# Fitting a nanobody to Lon protease 2

A protein surface that mixes charged and hydrophobic groups poses a chemical problem: a binder must cover the oily patches without stripping water from charges it cannot pair. Here that surface belonged to Lon protease 2 from Dialister invisus, possibly a single domain of it, and the binder was a nanobody (VHH).

Target sequence: MAKDSIFVASTVIRKILHVKLTDFDVHINFIGGGNVDGPSAGAALTMALISAIQNRPLRQDMAMTGEISLQGHLKPVGGLYGKLFGASRAGMKAIIIPEENRKELPDHMYNVQLIPVRTIEQAMEMMLL

Starting nanobody: EVQLVESGGGLVQPGGSLRLSCAASGFTISDAYMAWFRQAPGKEREFVAESSLGGPIQYGASVVGRFTMSRDDSKNTVYLQMNSLRAEDTAVYYCAALIFLSDGRAKRYWGQGTLVTVSS

Every structure and every verdict on binding below came from computation, not from experiment. Residues were numbered sequentially along each chain, not by an antibody scheme. Each trial made substitutions in the incumbent, the best design so far, and was judged against it.

## The three binding loops

In trial 1, with Y to S at position 33 in place, the target was predicted to be engaged worse than by the incumbent. The substitution traded an aromatic ring in CDR1, the first binding loop, for a small polar group. Neither design settled into a reliable position on the target, so no lost contact could be blamed.

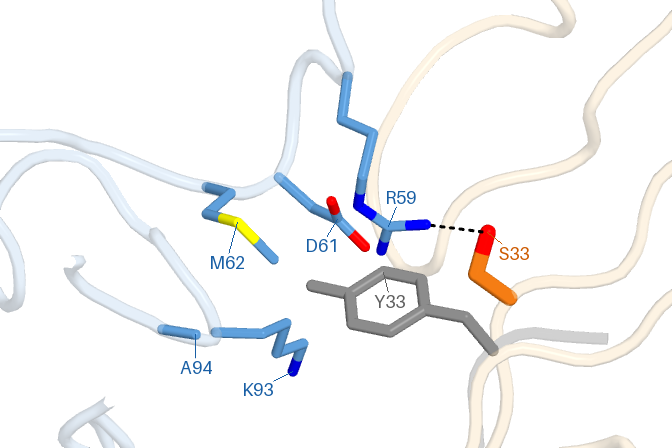
Y to S at position 33, with the old side chain gray, the new one orange, and target residues including R59, D61 and M62 blue. Throughout, dashed lines are the polar contacts of just the one model drawn; a bond that most other predictions lack is treated as absent in the text.

Trial 2 combined Q to H at position 58 with G to V at position 104, and weaker binding was computed. CDR2 gained an imidazole ring and CDR3 a branched side chain. The binding geometry stayed uncertain, and the two effects could not be separated.

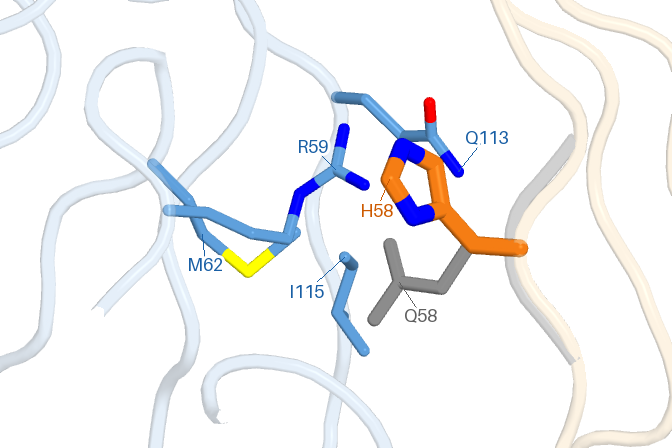
Q to H at position 58, with target R59, M62, Q113 and I115 and the old binder overlaid on the new pose.

The trial 3 variant, Y to N at position 33 plus R to W at position 108, looked like a worse binder than the incumbent in the model. CDR1 lost a ring while CDR3 exchanged a charge for one, but no dependable contacts showed which mattered.

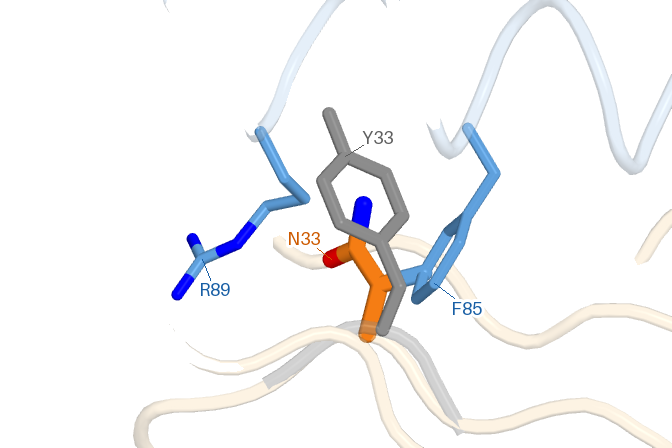
Y to N at position 33, with target F85 and R89 and the old binder overlaid on the new pose.

Trial 4 introduced L to W at position 53, which underperformed the incumbent in predicted binding. Tryptophan added bulk to CDR2, though where that bulk lay on the target remained unresolved.

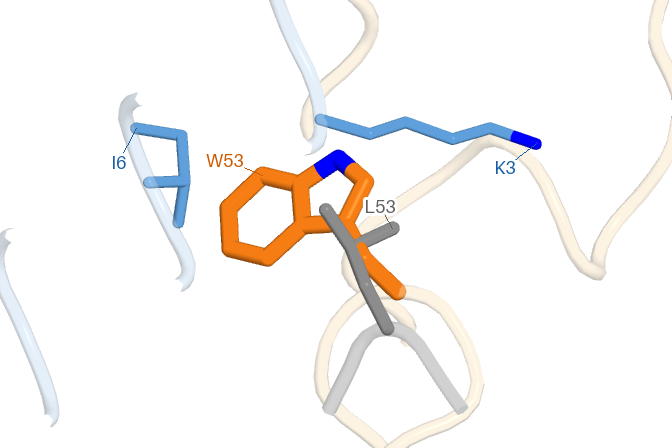
L to W at position 53, with target K3 and I6 and the old binder overlaid on the new pose.

With A to P at position 106 in trial 5, modelled engagement was poorer than the incumbent's. Proline restricts the backbone and removes a hydrogen-bond donor, which may have suited CDR3 badly, but the complex was too uncertain to tell.

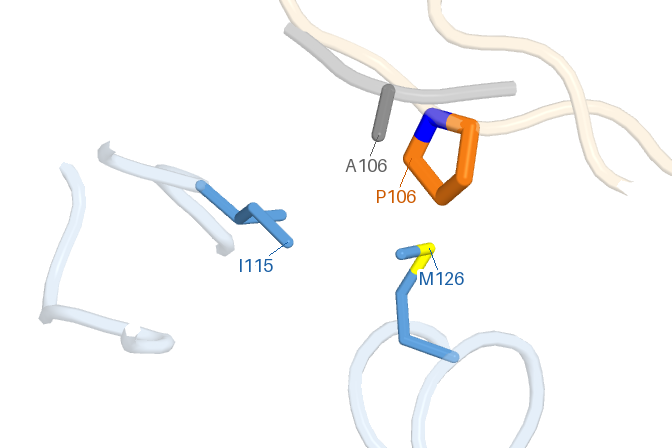
A to P at position 106, with target I115 and M126.

For trial 6, Y to D at position 33, the computation gave weaker binding, again without a trustworthy placement. Serine, asparagine and aspartate had all appeared here in losing designs, suggesting that the ring was useful, although asparagine was not tested alone.

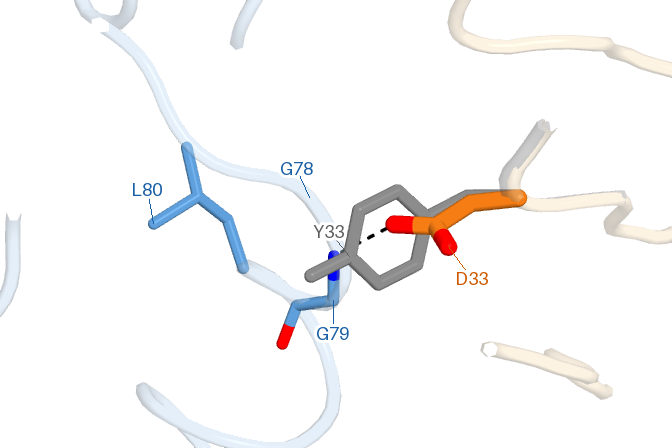
Y to D at position 33, with target G78, G79 and L80 and the old binder overlaid on the new pose.

The trial 7 variant, F to D at position 100, was predicted to be a worse binder than the incumbent. No contacts could be assigned, but a carboxylate costs more to bury than a phenyl ring, so CDR3 may have lost useful hydrophobic surface.

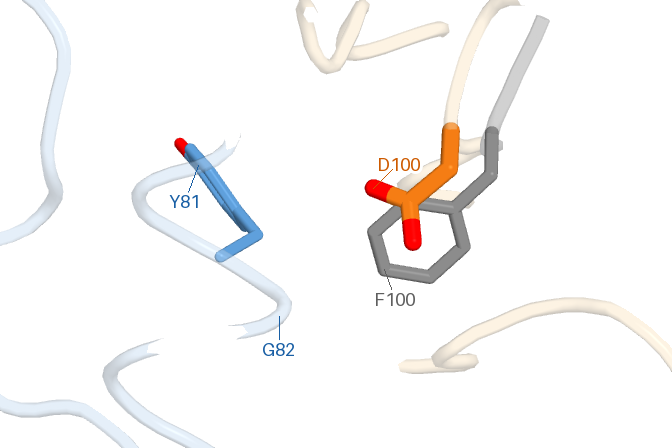
F to D at position 100, with target Y81 and G82 and the old binder overlaid on the new pose.

In trial 8 the nanobody carried A to R at position 106 and fell short of the incumbent in computed binding. A long, charged side chain replaced a methyl group in CDR3, and the ill-defined complex offered no explanation.

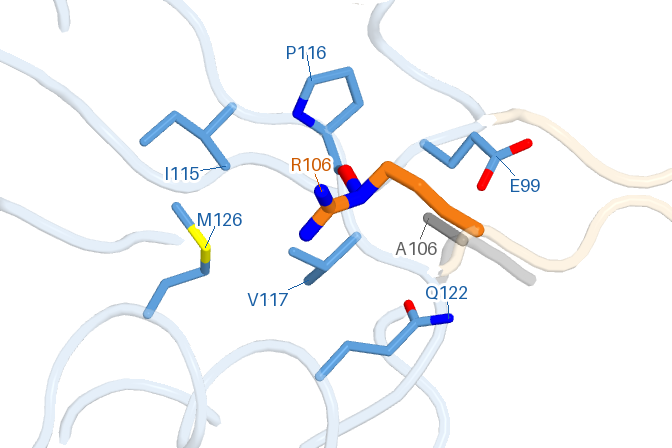
A to R at position 106, with target residues including E99, I115 and M126 and the old binder overlaid on the new pose.

With S to K at position 52 in trial 9, the nanobody was expected to engage the target less well. Lysine brought length and charge to CDR2, but its partners could not be identified. The starting design remained the incumbent.

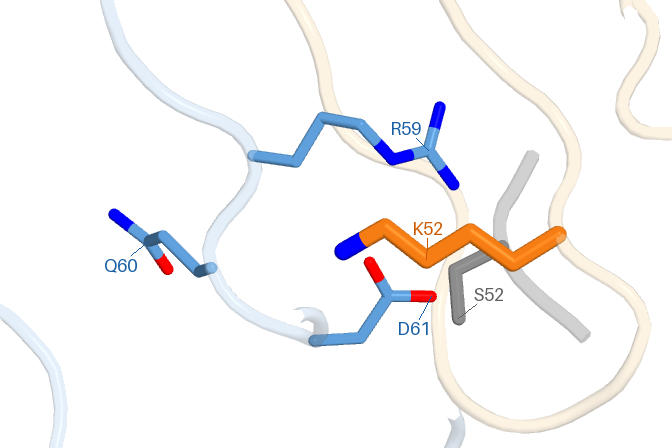
S to K at position 52, with target R59, Q60 and D61.

## CDR3 and the surface around target I115

Trial 10 paired G to S at position 104 with A to P at position 106, and far tighter binding was computed. The nanobody now took a defined position, with its P106 resting against the hydrophobic side chains of target I115 and M126. Its S104 made no consistent contact.

Those contacts seemed to credit proline, yet proline alone had lost in trial 5. The two variants differed only by serine, which therefore made the difference in this background, perhaps by limiting the flexibility that glycine allows. Both substitutions were carried forward.

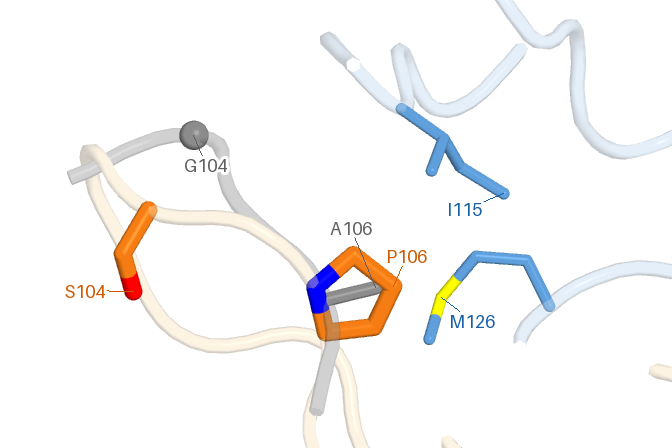
A to P at position 106 and G to S at position 104, with target I115 and M126.

## CDR2 beside target Q60 and D61

The trial 11 variant, P to N at position 56, looked like a better binder than the incumbent in the prediction. Proline had no lasting contact, and asparagine only grazed target Q60 and D61. Nearby, binder S52 gained packing against both, while binder Y33 lost its hydrogen bond and packing with D61. Removing the rigid proline may have let CDR2 settle differently against this polar loop. The variant became the incumbent.

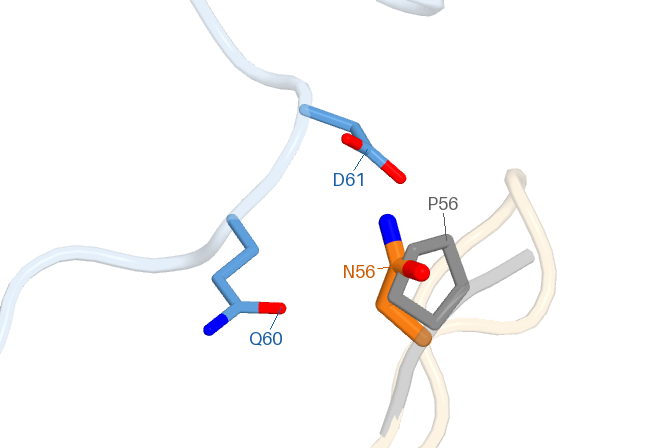
P to N at position 56, with target Q60 and D61.

## CDR3 beside target I115 and M126

Trial 12 introduced P to A at position 106, which outperformed the incumbent in modelled binding. Proline had touched target I115 and M126, whereas the restored alanine touched only I115. Framework residue F47 gained packing against target P57. Binder S52 stopped packing against target D61, and binder R105 lost a salt bridge to target E99 and a hydrogen bond to target Q122.

Given those losses, the contacts did not readily explain the gain. A small residue with an ordinary backbone may have fitted best, consistent with the earlier proline and arginine results. Alanine was kept, alongside S104 and N56.

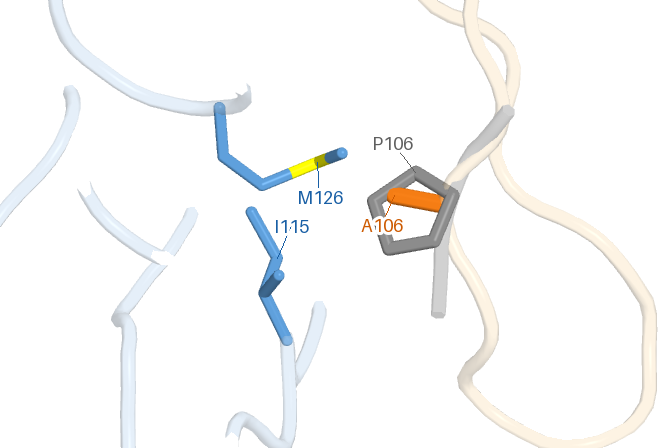
P to A at position 106, with target I115 and M126.

## CDR2 along the target loop from R59 to D61

With S to H at position 52 in trial 13, predicted engagement was worse than the incumbent's. Serine had packed against target Q60 and hydrogen-bonded to D61. Histidine did both and also pressed against target R59 and D61, while binder Y33 and the L53 backbone gained hydrogen bonds to D61.

However, Y33 lost its bond to the target Q60 backbone, and binder F37 and E50 lost contact with target L129. The larger side chain may have shifted the nanobody, adding local contacts at the expense of packing elsewhere.

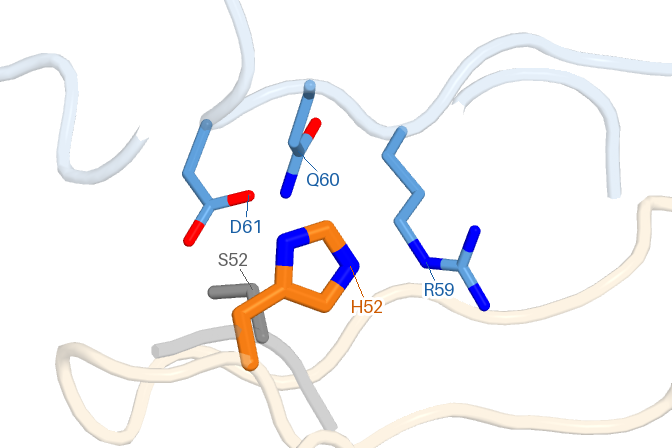
S to H at position 52, with target R59, Q60 and D61.

For trial 14, G to L at position 55, weaker binding was computed. Glycine had brushed target D61, whereas leucine found no steady partner. Binder Y33 gained a hydrogen bond to the D61 backbone, but binder F47 came away from target P57, and binder S52 from target Q60. Leucine may have disturbed the loop's shape without burying its own hydrophobic surface, and it was not kept.

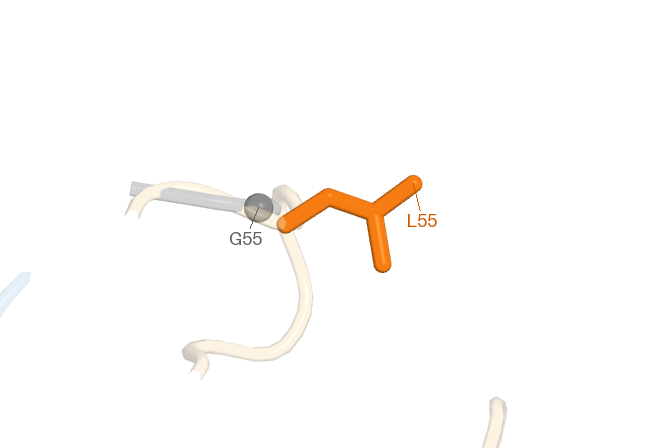
G to L at position 55, with no target residue near enough to draw.

The trial 15 variant, S to H at position 52 plus G to N at position 54, looked like a far worse binder than the incumbent in the model. Histidine lay against target R59 and D61 but lacked serine's hydrogen bond to D61 and contact with Q60. Asparagine kept glycine's backbone bond to target D61 and added packing against D61 and K93.

Binder Y33 and L53 again gained bonds to D61, while Y33 lost its bond to the target Q60 backbone. Binder F47 and L98 parted from target P57 and R59, respectively. Since histidine alone had cost less, asparagine probably compounded the crowding, though it was never tried by itself.

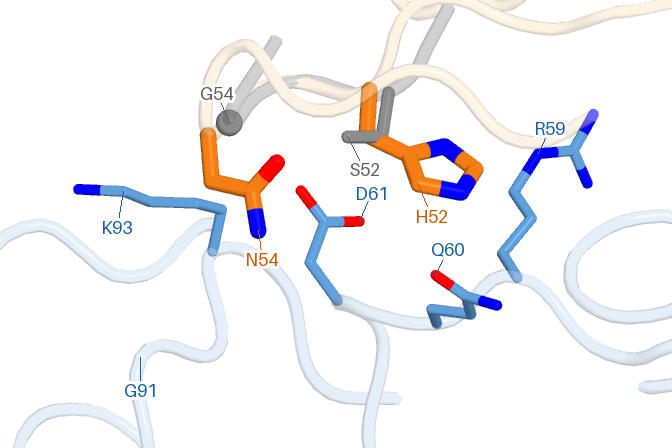
S to H at position 52 and G to N at position 54, with target residues including R59, D61 and K93.

## The whole interface

The best design came from trial 12 and differed from the start by P to N at position 56 and G to S at position 104. It was predicted to bind far better than the start, with moderate confidence in its interface.

Final nanobody: EVQLVESGGGLVQPGGSLRLSCAASGFTISDAYMAWFRQAPGKEREFVAESSLGGNIQYGASVVGRFTMSRDDSKNTVYLQMNSLRAEDTAVYYCAALIFLSDSRAKRYWGQGTLVTVSS

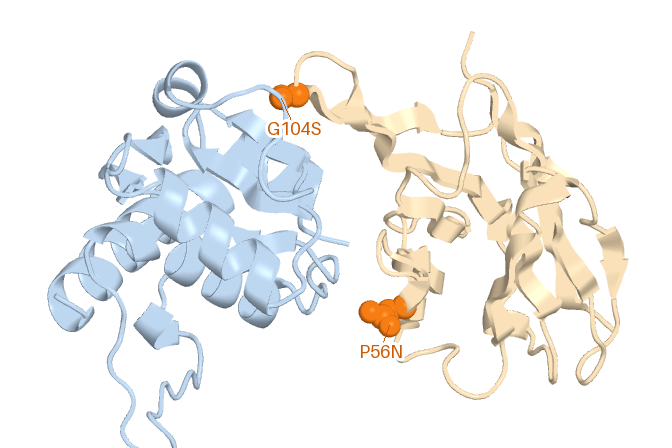
The final complex, with the target pale blue, the binder pale orange and side chains differing from the start as orange spheres.

At the target's polar loop, the predictions favored matched charges and hydrogen bonds. Binder E50 formed a salt bridge with target R59, against which binder Y33 and L98 also packed. Y33 additionally touched target M62 and bonded to the backbone of target Q60, a residue that binder Q58 leaned on. Binder S52 and the G54 backbone hydrogen-bonded to target D61.

Around that loop, the favored design supplied aromatic and aliphatic side chains. Framework F37 and F47 covered target L129, with F47 also reaching P57. Binder L53 lay against target K93, binder F100 against target A94, Q113 and I115, and binder A106 against I115. Small polar residues were favored at positions 56 and 104: N56 perhaps acted through loop shape, while S104 in this design hydrogen-bonded to target R102 and the D107 backbone.

The predictions disfavored replacing the rings at binder positions 33 and 100 with small polar groups, enlarging positions 52, 53, 55 and probably 54, or putting proline or arginine at 106. Above all, they favored a compact CDR2 that met target D61 while leaving the framework's hydrophobic contacts intact.